User: The target is an HPt domain-containing protein from an Alphaproteobacteria bacterium.

Target sequence: MGYDVDVIDLDMLKQVQTLLKERWPELVDGYLESATTYIDNIKNGLVDGDAHVVSSNAHPLKSSSSGIGIVSVGEIAGAIEDGAKGAIENGADMSHLDDLVLLLDDAFQRAVPRLRATVGECASV

Starting nanobody: QVQLQESGGGLVQPGGSLRLSCAASGTTLGLNNSGWYRQAPGKERELVASIRKDGSTKYAESVEGRFTISRDNVKNTLYLQMNSLKPEDTAMYYCRDPSDLSWGQGTQVTVSS

Backbone model:
Amino acid sequence: MGYDVDVIDLDMLKQVQTLLKERWPELVDGYLESATTYIDNIKNGLVDGDAHVVSSNAHPLKSSSSGIGIVSVGEIAGAIEDGAKGAIENGADMSHLDDLVLLLDDAFQRAVPRLRATVGECASV
Amino acid sequence: QVQLQESGGGLVQPGGSLRLSCAASGTTLGLNNSGWYRQAPGKERELVASIRKDGSTKYAESVEGRFTISRDNVKNTLYLQMNSLKPEDTAMYYCRDPSDLSWGQGTQVTVSS
């Protein structure tokens, strides 16, 4: 089960950036704030053994990341969501999610400067 | 950098008590959920007790009524008071915080009849 932590769909990202024009910095800021919150909640849910908290935060992180082309974050969040649903449905323990959450954090930290760079380029006149 | 240091384990007879401590640095325990986990020989790690940032607590069924988790925000330390210890409580005990999901060395609790 190999996840690449550094994948962004550049064509999709550029399409969304082009569509939003001067509103692109707002979307990037909103995404980074929301994703940070979802990841924090996933980590706290994992420590507390709360699979419902993990699942309910992984789902919107998956959707929002995939929707702008942040592929690695979206795919890893999807795997975390699936693992948490398994714990809810079957009583499976969440211990295997530790590595996925570390990969999620790594993927998100790699995506942050790449997204912020797209705002800096737009801000130049 | 986050550091969590477990201590307070030892060898006790059944029915005895121990108090585990987890001293934290590089993070503030009260801002997050924190928990105690244990791993018995040949078994998976399991959640023993957690305390949420709002102070609410949660216990594994096997320890409810016997163990108490608490947090001292001044000392930035998590505690596990373990009473009425049983041989089944024998395990390596670990504390956990979202700031560092890595497992430390833990502290050994051995309950020998």

Model: All structures and effects on binding here are computed predictions, plausible but unmeasured.

User: With each chain numbered sequentially, what happens if the binder takes Ser34 to Arg and Pro98 to Trp?

Model: The modelled interface deteriorates sharply. Ser34 in CDR1 originally grazes target Val47, while Pro98 in CDR3 rests against target Lys43, Asn44 and Val47. The mutant has no reliable placement, perhaps because these bulky side chains cannot fit so close to the target helix.

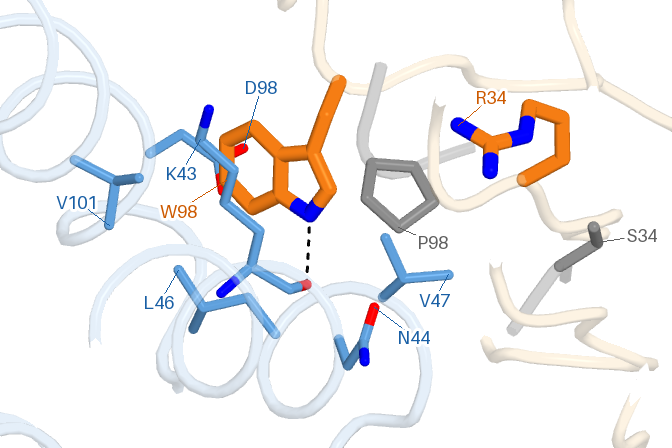
Binder Pro98 to Trp and Ser34 to Arg near target Lys43, Asn44 and Val47, with old side chains gray, new ones orange and target residues blue. Here and below, any dashes link polar atoms that lie close in one sampled model; the discussion ignores those that don't recur across predictions.

User: What about binder Thr57 to Leu and Asp97 to Glu?

Model: This is a better predicted binder and becomes the baseline. Position 57 in CDR2 has no lasting target contact before or after, and position 97 in CDR3 still only brushes target Val47. Elsewhere, binder Tyr37 and Leu47 gain packing against target Val47 and Asp48, respectively, while binder Ser50 loses its hydrogen bond and Arg52 and Arg96 lose packing. These exchanges do not clearly explain the gain.

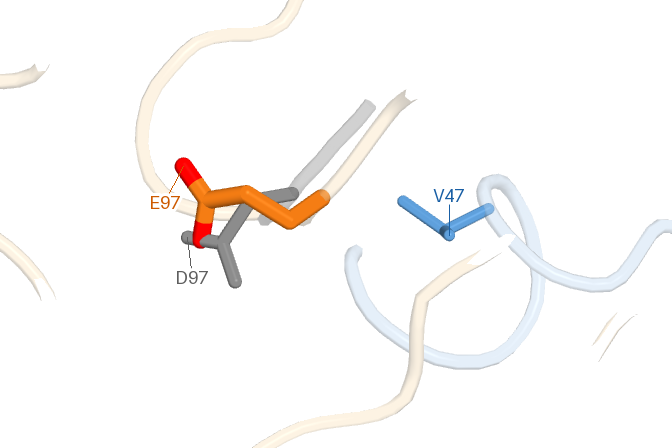
Binder Asp97 to Glu beside target Val47.

User: How do binder Gly35 to Leu, Arg96 to Ser and Pro98 to Asn fare?

Model: The calculation strongly disfavors them. No dependable complex emerges. Serine cannot keep the salt bridge from Arg96 in CDR3 to target Asp98, and polar asparagine replaces proline's nonpolar ring. Leucine also adds bulk in CDR1 near target Val47. Any of these could contribute.

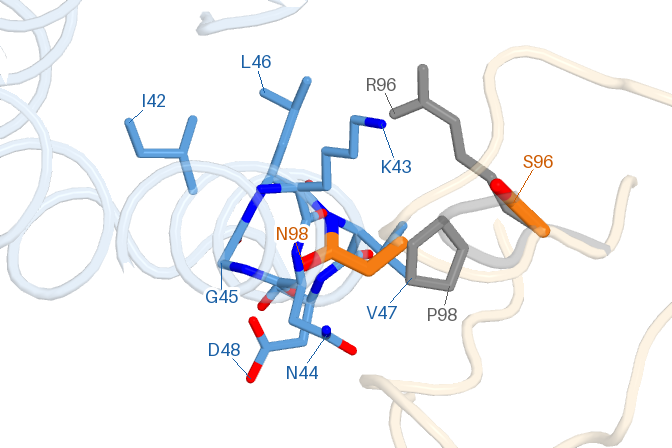
Binder Pro98 to Asn and Arg96 to Ser, overlaid on the baseline pose near target Lys43, Asn44 and Val47.

User: And binder Asn32 to Arg with Ser34 to Pro?

Model: That gives a far poorer predicted binder. Asn32 in CDR1 hydrogen-bonds to target Asn44 in the baseline, but the mutant's placement is uncertain. Arginine may be too long for that spot, or proline may distort the backbone.

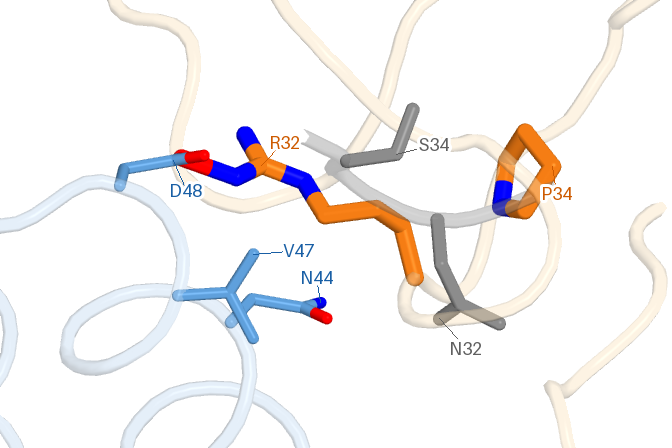
Binder Asn32 to Arg and Ser34 to Pro near target Asn44, Val47 and Asp48.

User: What do binder Ser34 to Gln and Ser50 to Gly do?

Model: They are computed to be highly unfavorable. Glycine removes the CDR2 side chain that lies against target Asp48, and glutamine needs more room near target Val47. With no trustworthy arrangement predicted, either explanation is tentative.

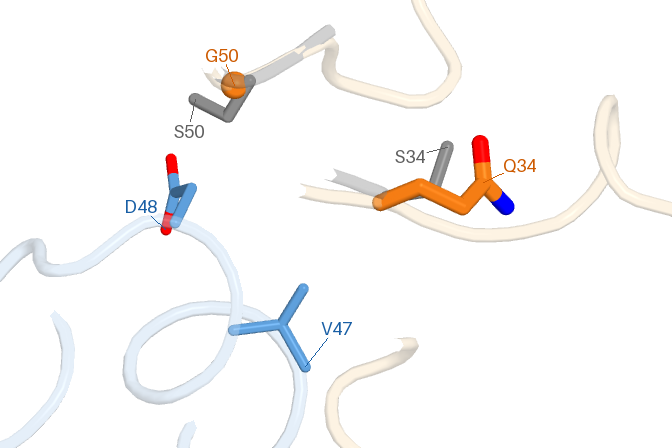
Binder Ser50 to Gly and Ser34 to Gln, overlaid on the baseline pose beside target Val47 and Asp48.

User: Suppose the binder takes Ser34 to Tyr and Arg52 to Glu?

Model: The modelled interface deteriorates greatly, leaving no clear binding mode. Arg52 in CDR2 normally forms a salt bridge with target Asp48. Glutamate would put like charges together there, although the large tyrosine could also be responsible.

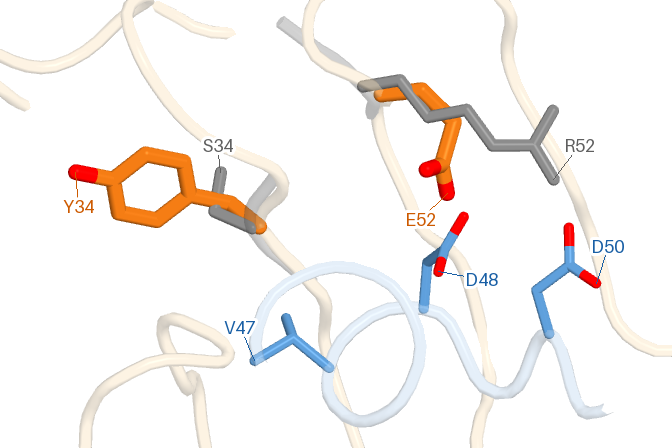
Binder Arg52 to Glu and Ser34 to Tyr, overlaid on the baseline pose near target Val47, Asp48 and Asp50.

User: What follows from binder Asn33 to Leu and Lys58 to Asn?

Model: This mutant is strongly disfavored by the calculation. Asn33 in CDR1 hydrogen-bonds to target Asn44 and lies against Asp48, whereas leucine, which lacks the polar amide, holds no steady contact. In CDR2, the shorter Asn58 keeps lysine's bond to the target's Asp48 backbone but not to Gly49. The binder shifts, and its Arg52 salt bridge also disappears.

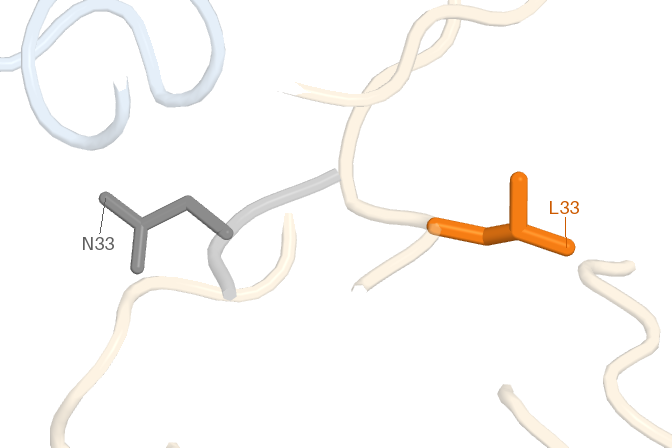
Binder Asn33 to Leu, with the old binder overlaid on the new pose and no target residue close enough to draw.

User: How about binder Ser50 to Thr and Pro98 to Ile?

Model: Predicted binding is much poorer, and the complex is poorly defined. Both new side chains branch next to the backbone, which may crowd the places where serine meets target Asp48 and proline meets the target helix.

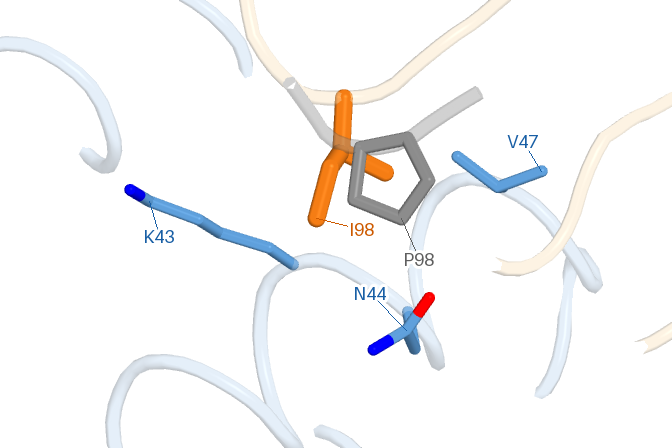
Binder Pro98 to Ile near target Lys43, Asn44 and Val47.

User: And binder Ser34 to Lys, Arg96 to Ala and Leu101 to Gln?

Model: Together they are computed to be very unfavorable, with no convincing placement. Alanine cannot pair with target Asp98, and glutamine puts a polar group where Leu101 in CDR3 meets hydrophobic target Val101. Lysine's length at position 34 is another possible cause.

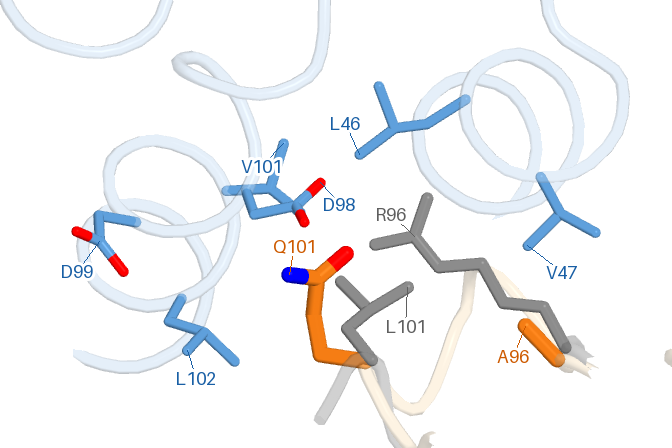
Binder Leu101 to Gln and Arg96 to Ala, overlaid on the baseline pose near target Asp98, Val101 and Leu102.

User: What comes of binder Lys58 to Arg and Leu101 to Phe?

Model: Predicted binding is essentially unchanged, so the baseline stays. Phenylalanine keeps leucine's contact with target Val101 and also reaches Lys43, Leu46, Val47 and Asp98. Arginine retains the bond to the target's Asp48 backbone but loses that to Gly49. The effects may cancel, or both may be small.

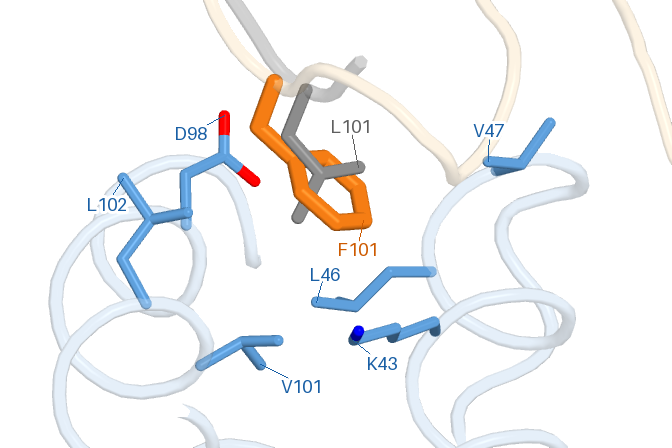
Binder Leu101 to Phe among target Lys43, Leu46, Val47, Asp98 and Val101.

User: What about binder Ser50 to His with Pro98 to Trp?

Model: The calculation heavily disfavors this pair and cannot place the binder reliably. Aromatic rings replace compact residues that sit directly against target Asp48 and the helix leading up to it, so crowding is plausible.

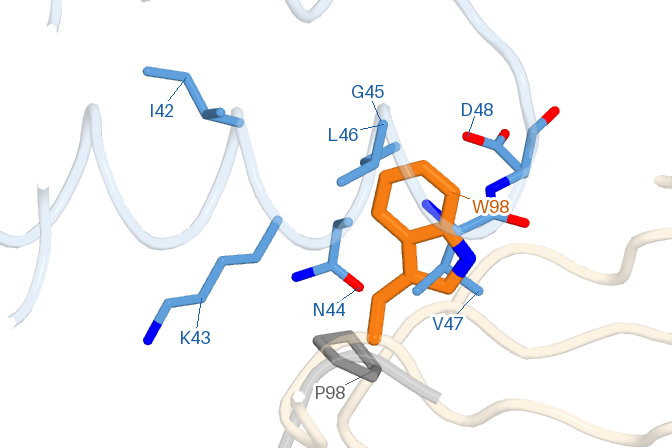
Binder Pro98 to Trp, overlaid on the baseline pose near target Lys43, Asn44 and Val47.

User: How does the binder respond to Asn33 to Trp and Arg52 to Tyr?

Model: Its modelled interface deteriorates severely, without a settled arrangement. Tryptophan is unlikely to reproduce asparagine's close polar fit at target Asn44, and neutral tyrosine cannot form arginine's salt bridge with target Asp48.

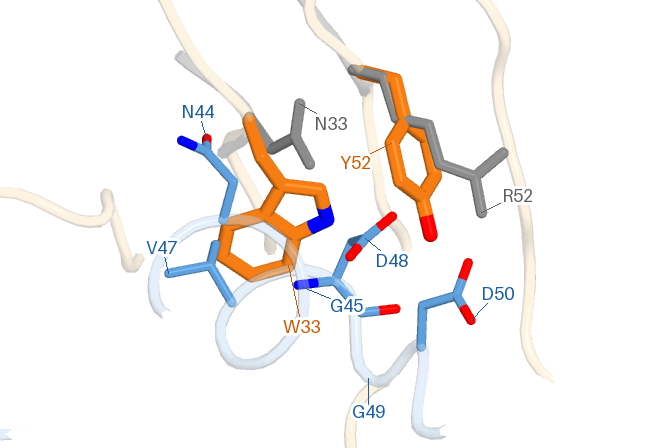
Binder Asn33 to Trp and Arg52 to Tyr, overlaid on the baseline pose near target Asn44, Val47 and Asp48.

User: And binder Asn32 to Ile with Ser50 to Asp?

Model: The result is a much poorer predicted binder of uncertain orientation. Isoleucine's side chain cannot hydrogen-bond to target Asn44. Aspartate brings a negative charge up against target Asp48, which suggests repulsion, though the effects are not separated.

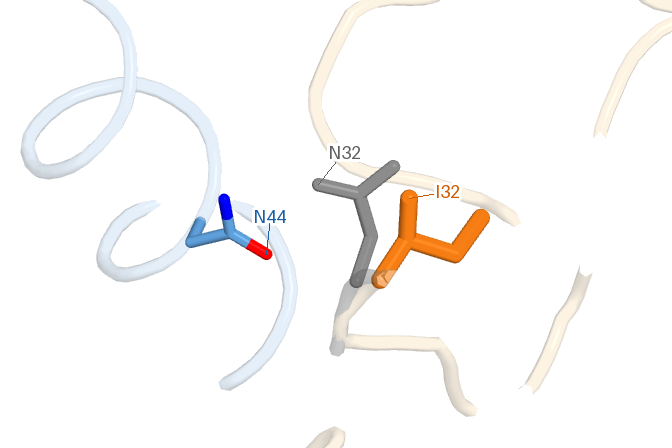
Binder Asn32 to Ile, overlaid on the baseline pose beside target Asn44.

User: What happens with binder Asn32 to Gln and Leu101 to Thr?

Model: The modelled interface deteriorates. Glutamine preserves the hydrogen bond to target Asn44, while threonine contacts target Leu102 instead of Val101. Losing leucine's larger hydrophobic surface may outweigh the packing that binder Asn33 and Arg52 gain elsewhere.

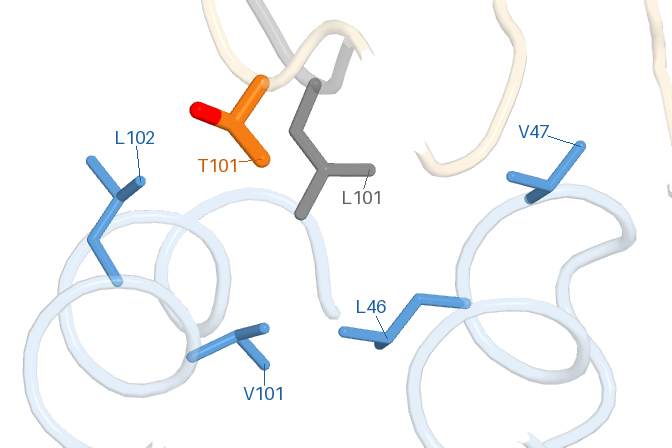
Binder Leu101 to Thr near target Val101 and Leu102.

User: Suppose the binder has Ser34 to Arg, Ser50 to Arg and Arg52 to Tyr?

Model: That combination is computed to be strongly unfavorable and yields no credible complex. Tyrosine removes the salt bridge to target Asp48. The new arginines do not compensate, possibly because they are too large for the serine sites near target Val47 and Asp48.

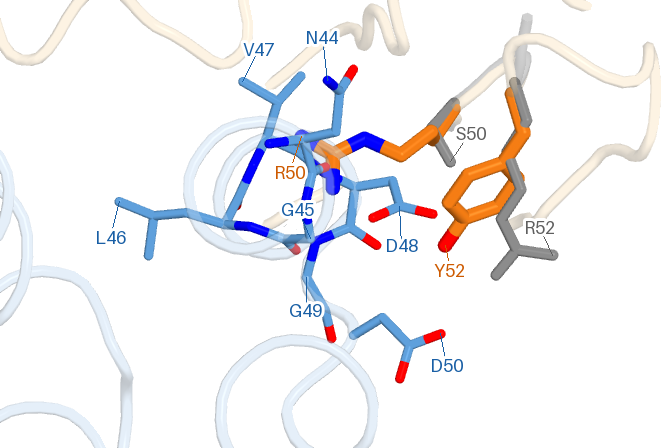
Binder Ser50 to Arg and Arg52 to Tyr, overlaid on the baseline pose near target Val47, Asp48 and Asp50.

User: How do binder Ser34 to Asp and Arg96 to Ser turn out?

Model: Predicted binding is far poorer, with the placement unresolved. The charged partner for target Asp98 is gone, and a carboxylate arrives near hydrophobic target Val47. Both substitutions make the binder more negative, which probably suits this acidic site badly.

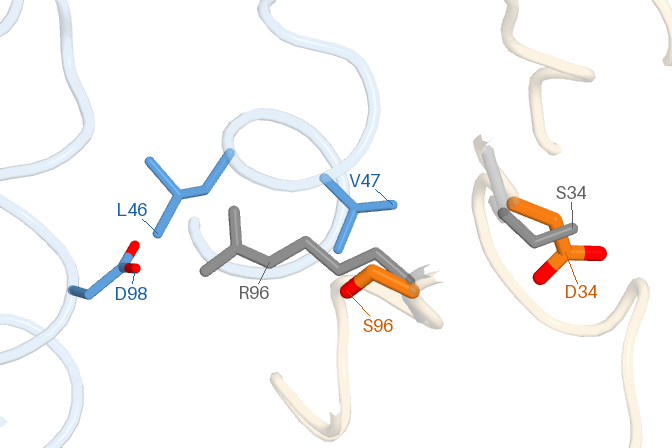
Binder Arg96 to Ser and Ser34 to Asp, overlaid on the baseline pose near target Leu46, Val47 and Asp98.

User: What about binder Asn32 to Leu, Pro98 to Ala and Asp100 to Ser?

Model: The calculation favors this mutant, which becomes the baseline. Leu32 trades the hydrogen bond to target Asn44 for packing against Asp40 and Asn44. The small Ala98 still meets target Lys43 and Val47, though no longer Asn44. In CDR3, Ser100 lightly touches target Leu102, replacing an acid that had no stable contact.

Binder Ser50 regains its hydrogen bond to target Asp48, and binder Arg96 now rests on target Val47 and bonds to the Leu46 backbone. Binder Asn33 and Lys58 lose bonds to the target backbone at Asn44 and Gly49, respectively. A better fit or reduced negative charge could help, but no single substitution can be credited.

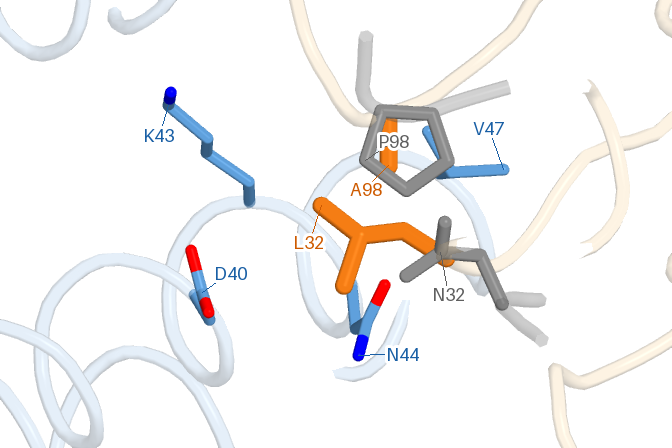
Binder Pro98 to Ala and Asn32 to Leu near target Asp40, Lys43, Asn44 and Val47.

User: And binder Asn33 to Ser, Ser34 to Trp and Glu97 to Ala?

Model: The modelled interface deteriorates greatly. Ser33 still hydrogen-bonds to target Asn44 and Asp48, and positions 34 and 97 still only skim the target. However, binder Leu32 loses its packing and Arg52 its salt bridge, so the damage may be indirect, perhaps from tryptophan displacing its neighbors.

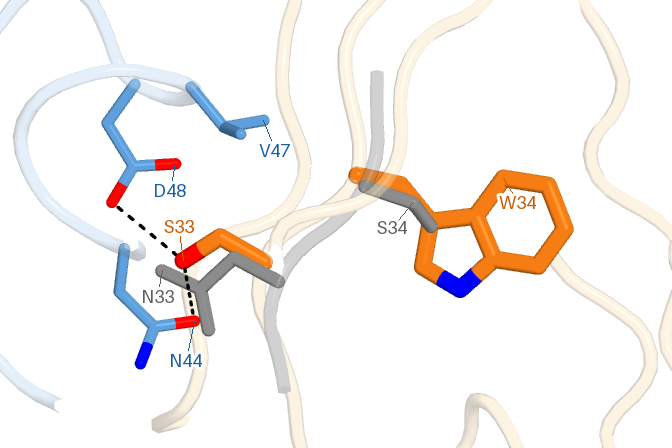
Binder Asn33 to Ser and Ser34 to Trp near target Asn44, Val47 and Asp48.

User: What do binder Leu31 to Glu and Ser100 to Ala do?

Model: They are computed to be favorable and are carried forward. Neither leucine nor glutamate at position 31 in CDR1 makes a persistent target contact, and alanine grazes target Leu102 as serine does. The contacts do not explain the gain.

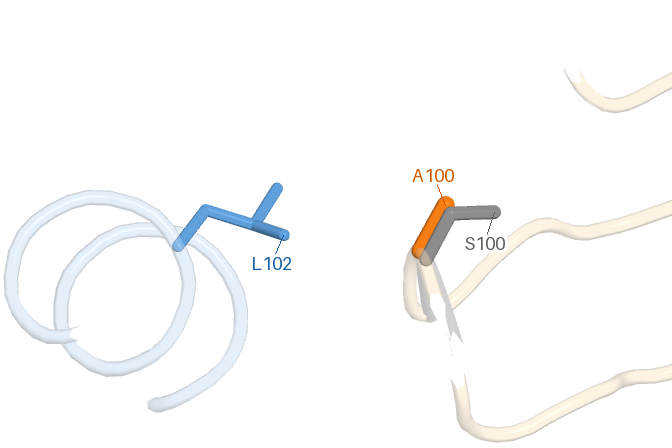
Binder Ser100 to Ala beside target Leu102.

User: Which design is best overall, and what does this target want?

Model: That last mutant is best, and a far better predicted binder than the start. It carries Leu31 to Glu, Asn32 to Leu, Thr57 to Leu, Asp97 to Glu, Pro98 to Ala and Asp100 to Ala, and its interface is modelled with confidence.

Final sequence: QVQLQESGGGLVQPGGSLRLSCAASGTTLGELNSGWYRQAPGKERELVASIRKDGSLKYAESVEGRFTISRDNVKNTLYLQMNSLKPEDTAMYYCREASALSWGQGTQVTVSS

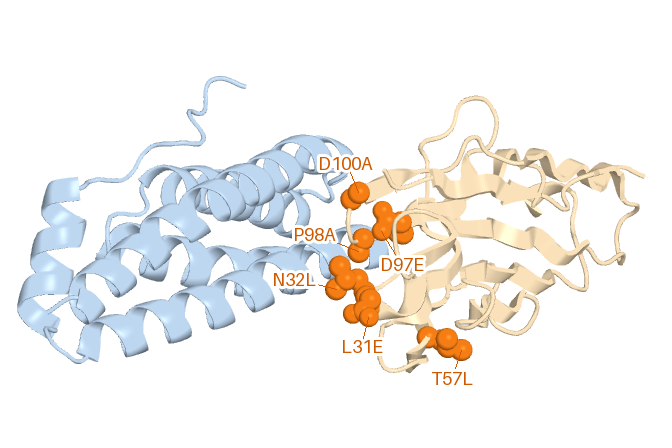
The whole final complex, with the target pale blue, the binder pale orange and side chains that differ from the start as orange spheres.

The predictions favor positive partners for the target's acids: binder Arg52 for target Asp48, and binder Arg96 for target Asp98. They also favor compact polar residues at binder Asn33 and Ser50, which hydrogen-bond to target Asp48. Binder Tyr37 and Lys58 supply hydrogen bonds to the target backbone from Leu46 to Asp48.

Around these, the favored packing is nonpolar: binder Leu32 against target Asp40 and Asn44, a small Ala98 against target Lys43 and Val47, and leucine, or perhaps phenylalanine, at binder position 101 against the patch around target Leu46 and Val101.

The calculation disfavors mutants that remove either arginine, replace binder Asn33, Ser34 or Ser50, put bulk at binder position 98, or make binder position 101 polar. Since every substitution comes with others, these preferences remain inferences from combinations.